Designing a minibinder against a bacterial single-stranded DNA-binding protein

The target is a single-stranded DNA-binding protein from a Lentisphaerota bacterium: MATLRLNQVVLGGNLTRDPVLRRLPSGSSVAEFGLAIDDGYTSKTGEQVKQTCFVDVVVWDRRAESVHAYLHKGDCVIVVGRLTYQSWVNDKGERRSRLRVTAHNLQFVGGGRRSEAEALSDDGAEISDPVEAGAPDDDLPF

The starting design is a helical minibinder of 66 residues: GLSDEELLNEIQIFMYQRIDRFKDEEERNGEPPSEREKEEFYREAARRFPGFTPEEMREFFEHLSQ

Predicted complex (target, then binder):
């Protein structure tokens, strides 16, 4: 049986708010922030169409602490991660759902100082380490 | 036992269900939920998910209500 298991996104954008850091009872850290991604295009008639995509991003553990320590509203970041799906049924019996991005790598853009660069290096978790919390399944991407 | 990711997901779903209920009630009644109603929810949430204080649950709720 052939089963294709590919779930990866690469996004670039600006934080819509300061990250919020939480610690779970296990001792793990999680951070959350919103990302605004400008996705405009030029129409067939040459006109600019303005379009912004908004997505929520979840980051775990060492990366969560780095994100919270060094990123603020408006900062630019590149996120590599996977889509994670949430669904529930409300009191009216209606099905609701959301997509989020669980990041397994981040690249700070345009704000690097020596201490910030060291924090990014300390994450150490890159595409070569797919089994961290929130990382995609181990299928090989192209 | 739930993994950390599963636990976060369950907390968020629990929050979204209440956010949906508060939104529906506000639509019906013309008033947002009172601070007392929200504080009662935060205590309820902390009982449902041991290991979090009601203040931490308030922070979850406010973040997801944006």
């Amino acid at each position: 049986m052939a089963t294709l298991r590919l779930n990866q996104v690469v996004l670039g954008g600006n934080l819509t708010r300061d990250p919020v850091l939480r610690r779970l009872p296990s001792g793990s850290s999680v951070a959350e922030f919103g990302l605004a991604i400008d996705d405009g295009y030029t129409s067939k008639t040459g006109e600019q169409v303005k379009q912004t995509c908004f997505v929520d991003v979840v980051v775990w553990d060492r990366r969560a602490e780095s994100v919270h320590a060094y990123l603020h509203k408006g900062d630019c970041v590149i996120v590599v991660g996977r889509l994670t799906y949430q669904s529930w049924v409300n009191d009216k019996g209606e099905r609701r759902s959301r997509l989020r991005v669980t990041a397994h790598n981040l690249q700070f853009v345009g704000g690097g100082r020596r201490s910030e660069a060291e924090a990014l290096s300390d994450d150490g978790a890159e595409i070569s380490d797919p089994v961290e919390a929130g990382a995609p399944d181990d299928d090989l991407p192209f | 036992g739930l993994s950390d990711e599963e636990l976060l997901n369950e907390i968020q779903i629990f929050m979204y269900q209440r956010i949906d209920r508060f939104k529906d009630e506000e639509e019906r009644n013309g008033e947002p939920p009172s601070e007392r109603e929200k504080e009662e929810f935060y205590r309820e949430a902390a009982r449902r998910f041991p290991g979090f204080t009601p203040e931490e649950m308030r922070e979850f709720f406010e973040h997801l209500s944006q």

The site consists of target strands and their adjoining loops. The binder's first helix runs from target L24 and W60, past E32 and Q86, to W88 and the loop bearing D91 and K92. Its third helix lies by target R17, R22 and E32. Every structure here is computed, and every gain, loss or tie is an estimate rather than a measurement. Each mutant is made from, and compared with, the best design so far, called the template.

Mutant 1. Q: With E to I at position 5, I to L at position 13 and F to M at position 60, is this mutant predicted to bind worse than the template? A: Yes, far worse. In the template, binder E5 rests on target W60 and forms a salt bridge with R82, binder I13 lies against target W88, and binder F60 against target R22. The mutant cannot be placed reliably on the target, so there are no new contacts to compare and no way to single out one change. The starting design remains the template.

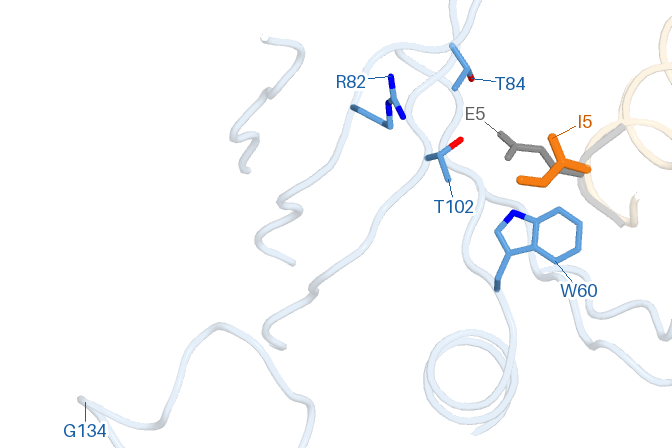
E to I at position 5 near target W60 and R82, with the old side chain gray, the new one orange and target residues blue. These views use one predicted model apiece and draw its polar contacts as dashes; only those that persist from model to model count as bonds in the text.

Mutant 2. Q: Do I to A at position 13 and F to W at position 60 compromise predicted binding? A: No, they improve it. The small binder A13 only grazes target S87 and W88, while binder W60 takes over the contact with target R22. Tryptophan offers a broader aromatic face to arginine, and alanine may let the helix settle differently, but either change could be responsible. Nearby, binder L7 gains contact with target P25, and binder N9 switches its hydrogen bond from target Q86 to R100. Binder Q17 loses its packing on target W88, and binder H63 its bond to target E32. Both changes enter the template.

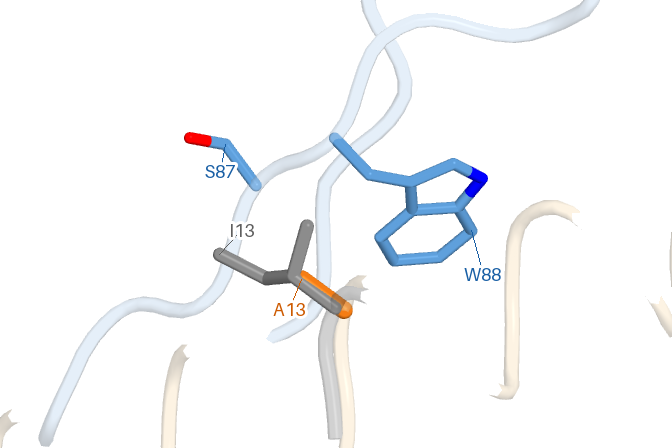
I to A at position 13, beside target S87 and W88.

Mutant 3. Q: How do D to I at position 4, Q to W at position 12 and R to K at position 21 affect the modelled bound state? A: It is greatly destabilised, and no dependable pose emerges. In the template, binder D4 hydrogen-bonds to target S26 and S28, binder Q12 to target E32, Q86 and R100, and binder R21 pairs with target D91. Replacing small or slender polar groups with hydrophobic bulk could disrupt those bonds, though the changes cannot be separated here. None is kept.

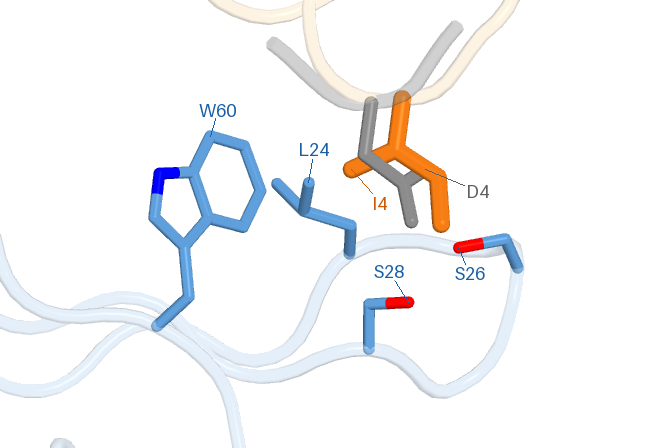
D to I at position 4, among target L24, S26, S28 and W60.

Mutant 4. Q: Is a mutant with E to P at position 5, D to E at position 20 and E to A at position 59 expected to bind worse? A: No, it is about equivalent. Binder P5 keeps the contact with target W60 but cannot pair with R82. The longer binder E20 leaves target W88 for N90 and a salt bridge with R96, while also approaching the like-charged E94, so gains and costs may cancel. Binder position 59 hardly reaches target R22 either way. The template stays.

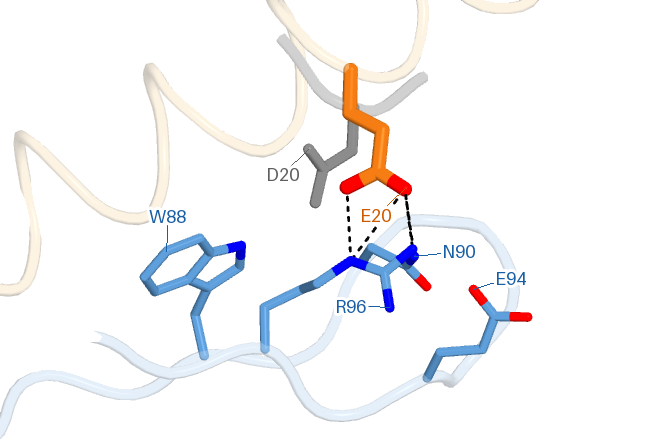
D to E at position 20, with target W88, N90, E94 and R96.

Mutant 5. Q: Does E to P at position 5 alone compromise predicted binding? A: No, it roughly matches the template. Binder P5 again lies on target W60, and binder L8 picks up contact with target V30. The lost salt bridge to target R82 therefore seems dispensable. Proline is probably tolerated because it sits near the start of the helix, where its missing backbone NH matters little. The change is not kept.

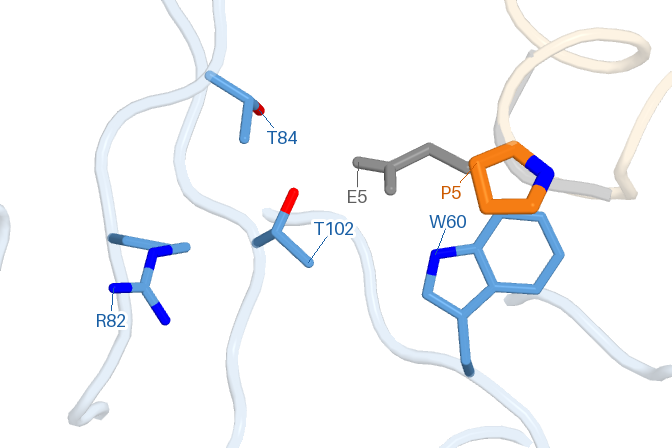
E to P at position 5, near target W60 and R82.

Mutant 6. Q: How would you characterise the impact of H to Y at position 63 on the computed bound state? A: It is stabilised. Binder H63, in the third helix, rests only on target V20. Tyrosine lies against target R17, V20 and E32, and hydrogen-bonds to the backbone of E32 and F33. A larger ring tipped with a hydroxyl appears to suit this spot, covering side chains while reaching the strand's main chain. Binder Q17 also gains contact with target N90. Y63 joins the template.

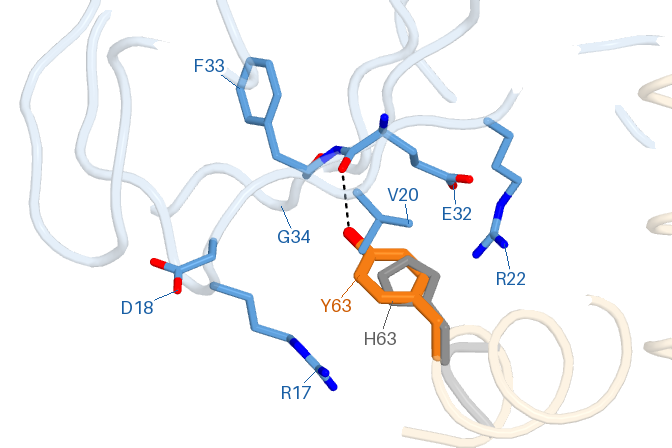
H to Y at position 63, with target R17, V20, E32 and F33.

Mutant 7. Q: Is the mutant with D to V at position 4 predicted to bind worse? A: Yes, much worse, with no trustworthy placement on the target. Binder D4 nestles against target L24 and W60 while bonding to S26 and S28. Valine offers hydrophobic surface but cannot accept hydrogen bonds from the serines, which suggests that those bonds anchor this end of the helix. The isoleucine in mutant 3 has the same shortcoming. D4 stays.

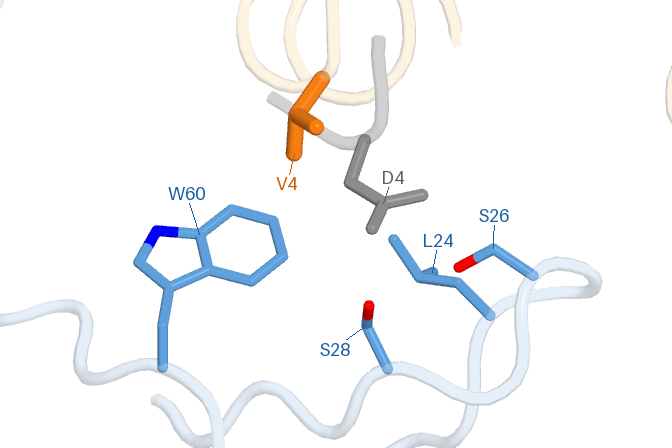
D to V at position 4, laid onto the template's pose beside target L24, S26, S28 and W60.

Mutant 8. Q: Does K to R at position 38 compromise expected binding? A: No, the two designs are about level. This position in the binder's second helix makes no lasting contact with the target as either residue, and the charge is preserved. Elsewhere, a bond from binder Q17 to the backbone of target V89 appears without evident benefit. The template is unchanged.

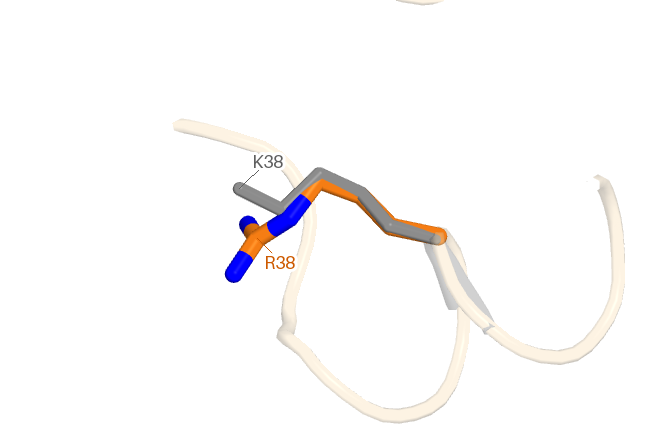
K to R at position 38, with no target residue near enough to draw.

Mutant 9. Q: What does Q to R at position 17 do to the modelled bound state? A: It leaves it essentially unaltered. Binder Q17 lies on target N90 and hydrogen-bonds to D91. Arginine might seem a natural partner for that aspartate, yet it only skims the target from W88 to D91. Binder D20 gains packing on target W88, perhaps offsetting the loss. The change is dropped.

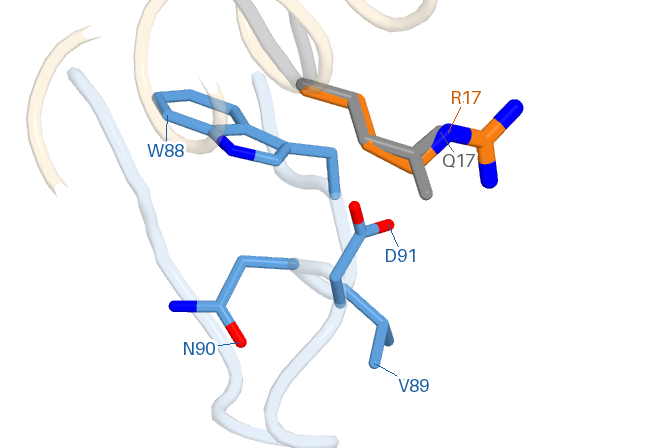
Q to R at position 17, alongside target W88, V89, N90 and D91.

Mutant 10. Q: With L to Y at position 8, Q to N at position 17 and S to A at position 65, is predicted binding worse? A: No, it is better. Where binder L8 touches only target W60, Y8 spreads across V30, V58 and W60 and hydrogen-bonds to E32, a plausible match for a hydrophobic patch with a polar rim. The shorter binder N17 stays on target N90 and bonds to W88 instead of D91. Binder position 65 remains out of steady contact. Binder N9 and A13 gain packing on target Q86 and W88 respectively, while binder Q12 loses its bonds to target Q86 and R100, and binder D20 its bond to target W88. The credit belongs to the set, and all three changes are carried forward.

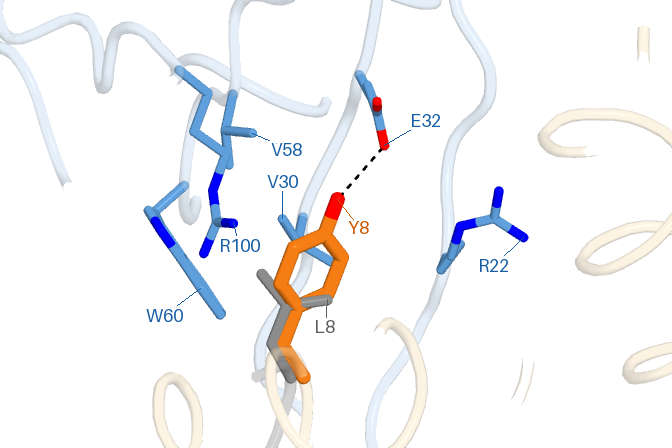
L to Y at position 8, with target V30, E32, V58 and W60.

Mutant 11. Q: Do N to W at position 9 and L to R at position 64 compromise computed binding? A: Yes, they do. Binder W9 keeps the contacts with target Q86, but merely leans on R100 where asparagine forms a hydrogen bond. Binder L64 only brushes target E32; R64 forms a salt bridge with it but comes close to the positive target R22. Bulk at position 9 or repulsion at position 64 could explain the loss. Neither change is kept.

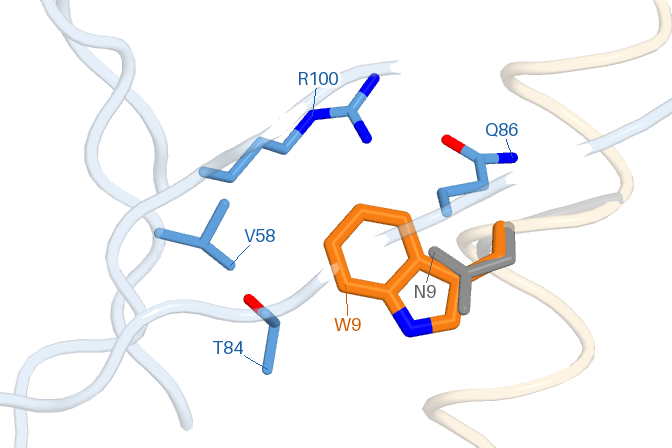
N to W at position 9, beside target Q86 and R100.

Mutant 12. Q: How does L to F at position 64 affect the predicted bound state? A: It is destabilised. Both side chains make only glancing contact with target E32, so the local contacts do not explain the result. Further off, binder Q12 trades its bond to target E32 for bonds to Q86 and R98, and binder E5 pairs with target R100. Binder F52 loses contact with target L24, and binder Y63 its backbone bond to target R17. The larger ring may shift how the binder sits. L64 stays.

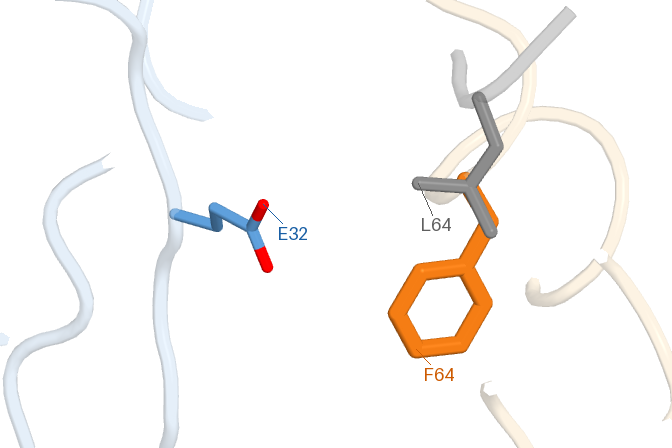
L to F at position 64, near target E32.

Mutant 13. Q: Is a mutant with N to I at position 17 and D to Y at position 20 expected to bind worse? A: Yes, it is. Binder I17 lies against target W88 and N90 but cannot make asparagine's hydrogen bond to W88. Binder D20, which in this template forms a salt bridge with target R96, gives way to a tyrosine that finds no stable partner. Either lost polar interaction could contribute. The template stands.

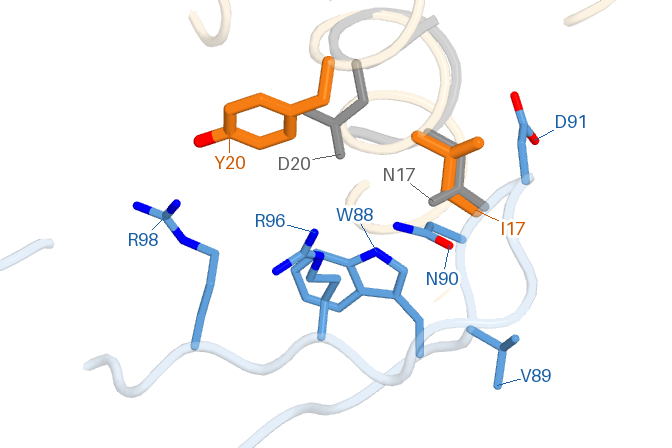
N to I at position 17 and D to Y at position 20, near target W88, N90 and R96.

Mutant 14. Q: Does E to K at position 5 compromise modelled binding? A: No, it about matches the template. Binder K5 still rests on target W60, although its charge now lies near target R82 and binder N9 loses its bond to target R100. With glutamate, proline and lysine all tolerated, charge seems to matter little at this position. The change is not adopted.

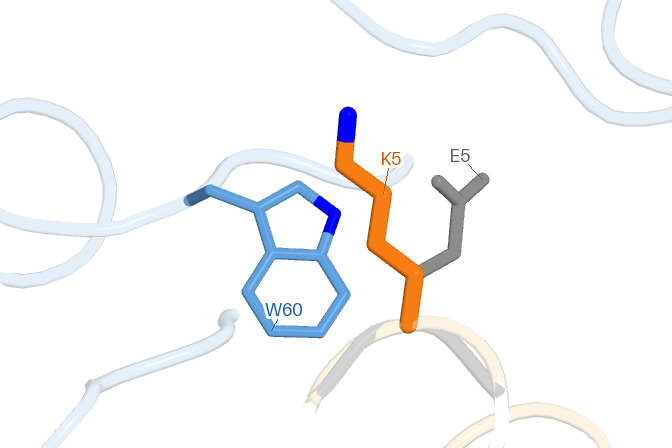
E to K at position 5, against target W60.

Mutant 15. Q: How would you describe the effect of Q to R at position 66 on the computed bound state? A: It is much the same. Binder Q66, the terminal residue, lies against target R17 and hydrogen-bonds to it, whereas arginine scarcely reaches it. A contact made by a flexible chain end probably contributes little. The template keeps Q66.

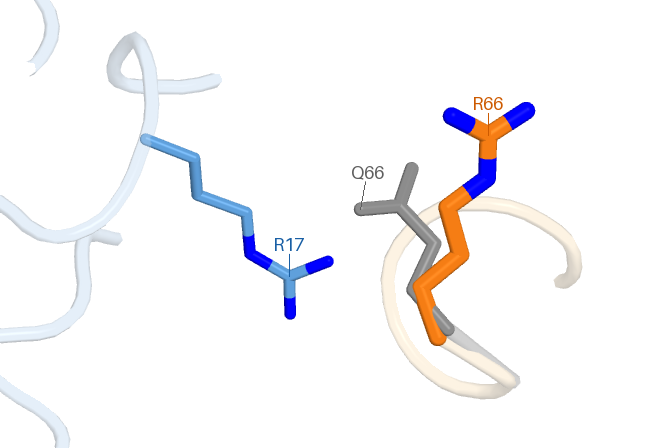
Q to R at position 66, near target R17.

Mutant 16. Q: With Y to L at position 8 and W to F at position 60, is binding predicted to be worse? A: Yes, far worse. Both changes restore starting residues. Binder L8 touches target V30 and W60 but gives up V58 and the hydrogen bond to E32, while binder F60 still meets target R22, with a smaller ring. New bonds from binder Q12 to target R100 and from binder Y63 to the backbone of target F33 do not compensate. This supports the larger aromatics as a pair, without showing which matters more. Neither change is kept.

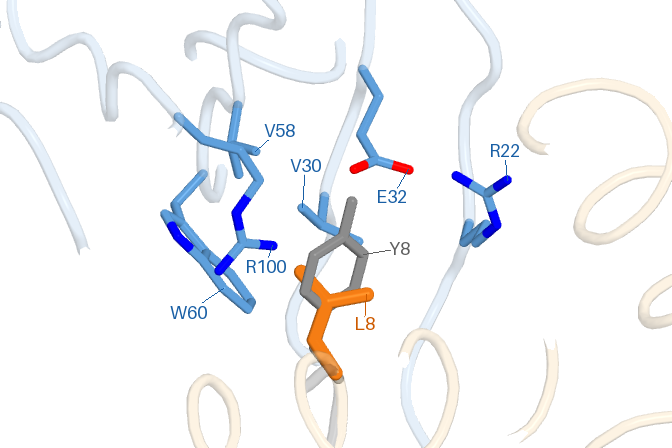
Y to L at position 8, with target V30, E32, V58 and W60.

The best design overall is mutant 10, which has a confidently modelled interface and is predicted to bind far better than the start. It carries L to Y at position 8, I to A at position 13, Q to N at position 17, F to W at position 60, H to Y at position 63 and S to A at position 65.

Its sequence is: GLSDEELYNEIQAFMYNRIDRFKDEEERNGEPPSEREKEEFYREAARRFPGFTPEEMREWFEYLAQ

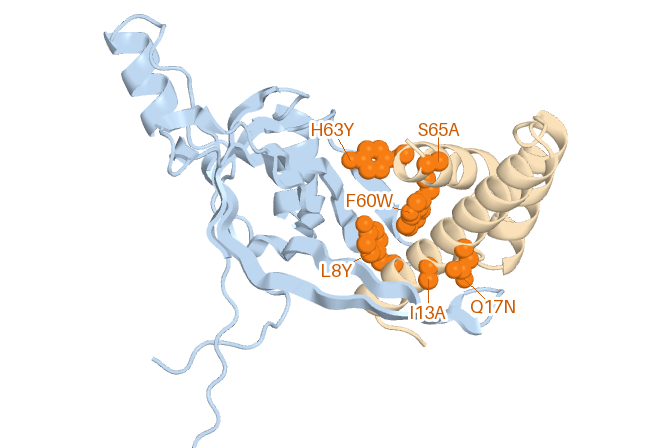
The final complex, with the target pale blue, the binder pale orange and side chains that differ from the start as orange spheres.

What does this target want from a binder? The predictions favor an aspartate at binder position 4, bonded to target S26 and S28, and a tyrosine at position 63, lying on target R17, V20 and E32 and reaching the backbone. Single changes support both. On the evidence of combined changes, they also favor tyrosine at position 8 over target V30, V58 and W60, with its hydroxyl toward E32, and tryptophan at position 60 against target R22.

Along the rest of the first helix, the favored design has polar N9 and Q12 bonding to target R100 and E32, and small A13, aromatic Y16 and polar N17 around target W88. Binder D20, R21 and D24 complement the charges of target R96, D91 and K92, although none was tested alone. Binder positions 5, 38 and 66 tolerate the single changes tried. The predictions argue against a hydrophobic residue in place of D4, phenylalanine at position 64 and shrinking the aromatics at 8 and 60 together. Less directly, they discourage swapping the polar residues at 9, 12, 17 and 20 for hydrophobic bulk.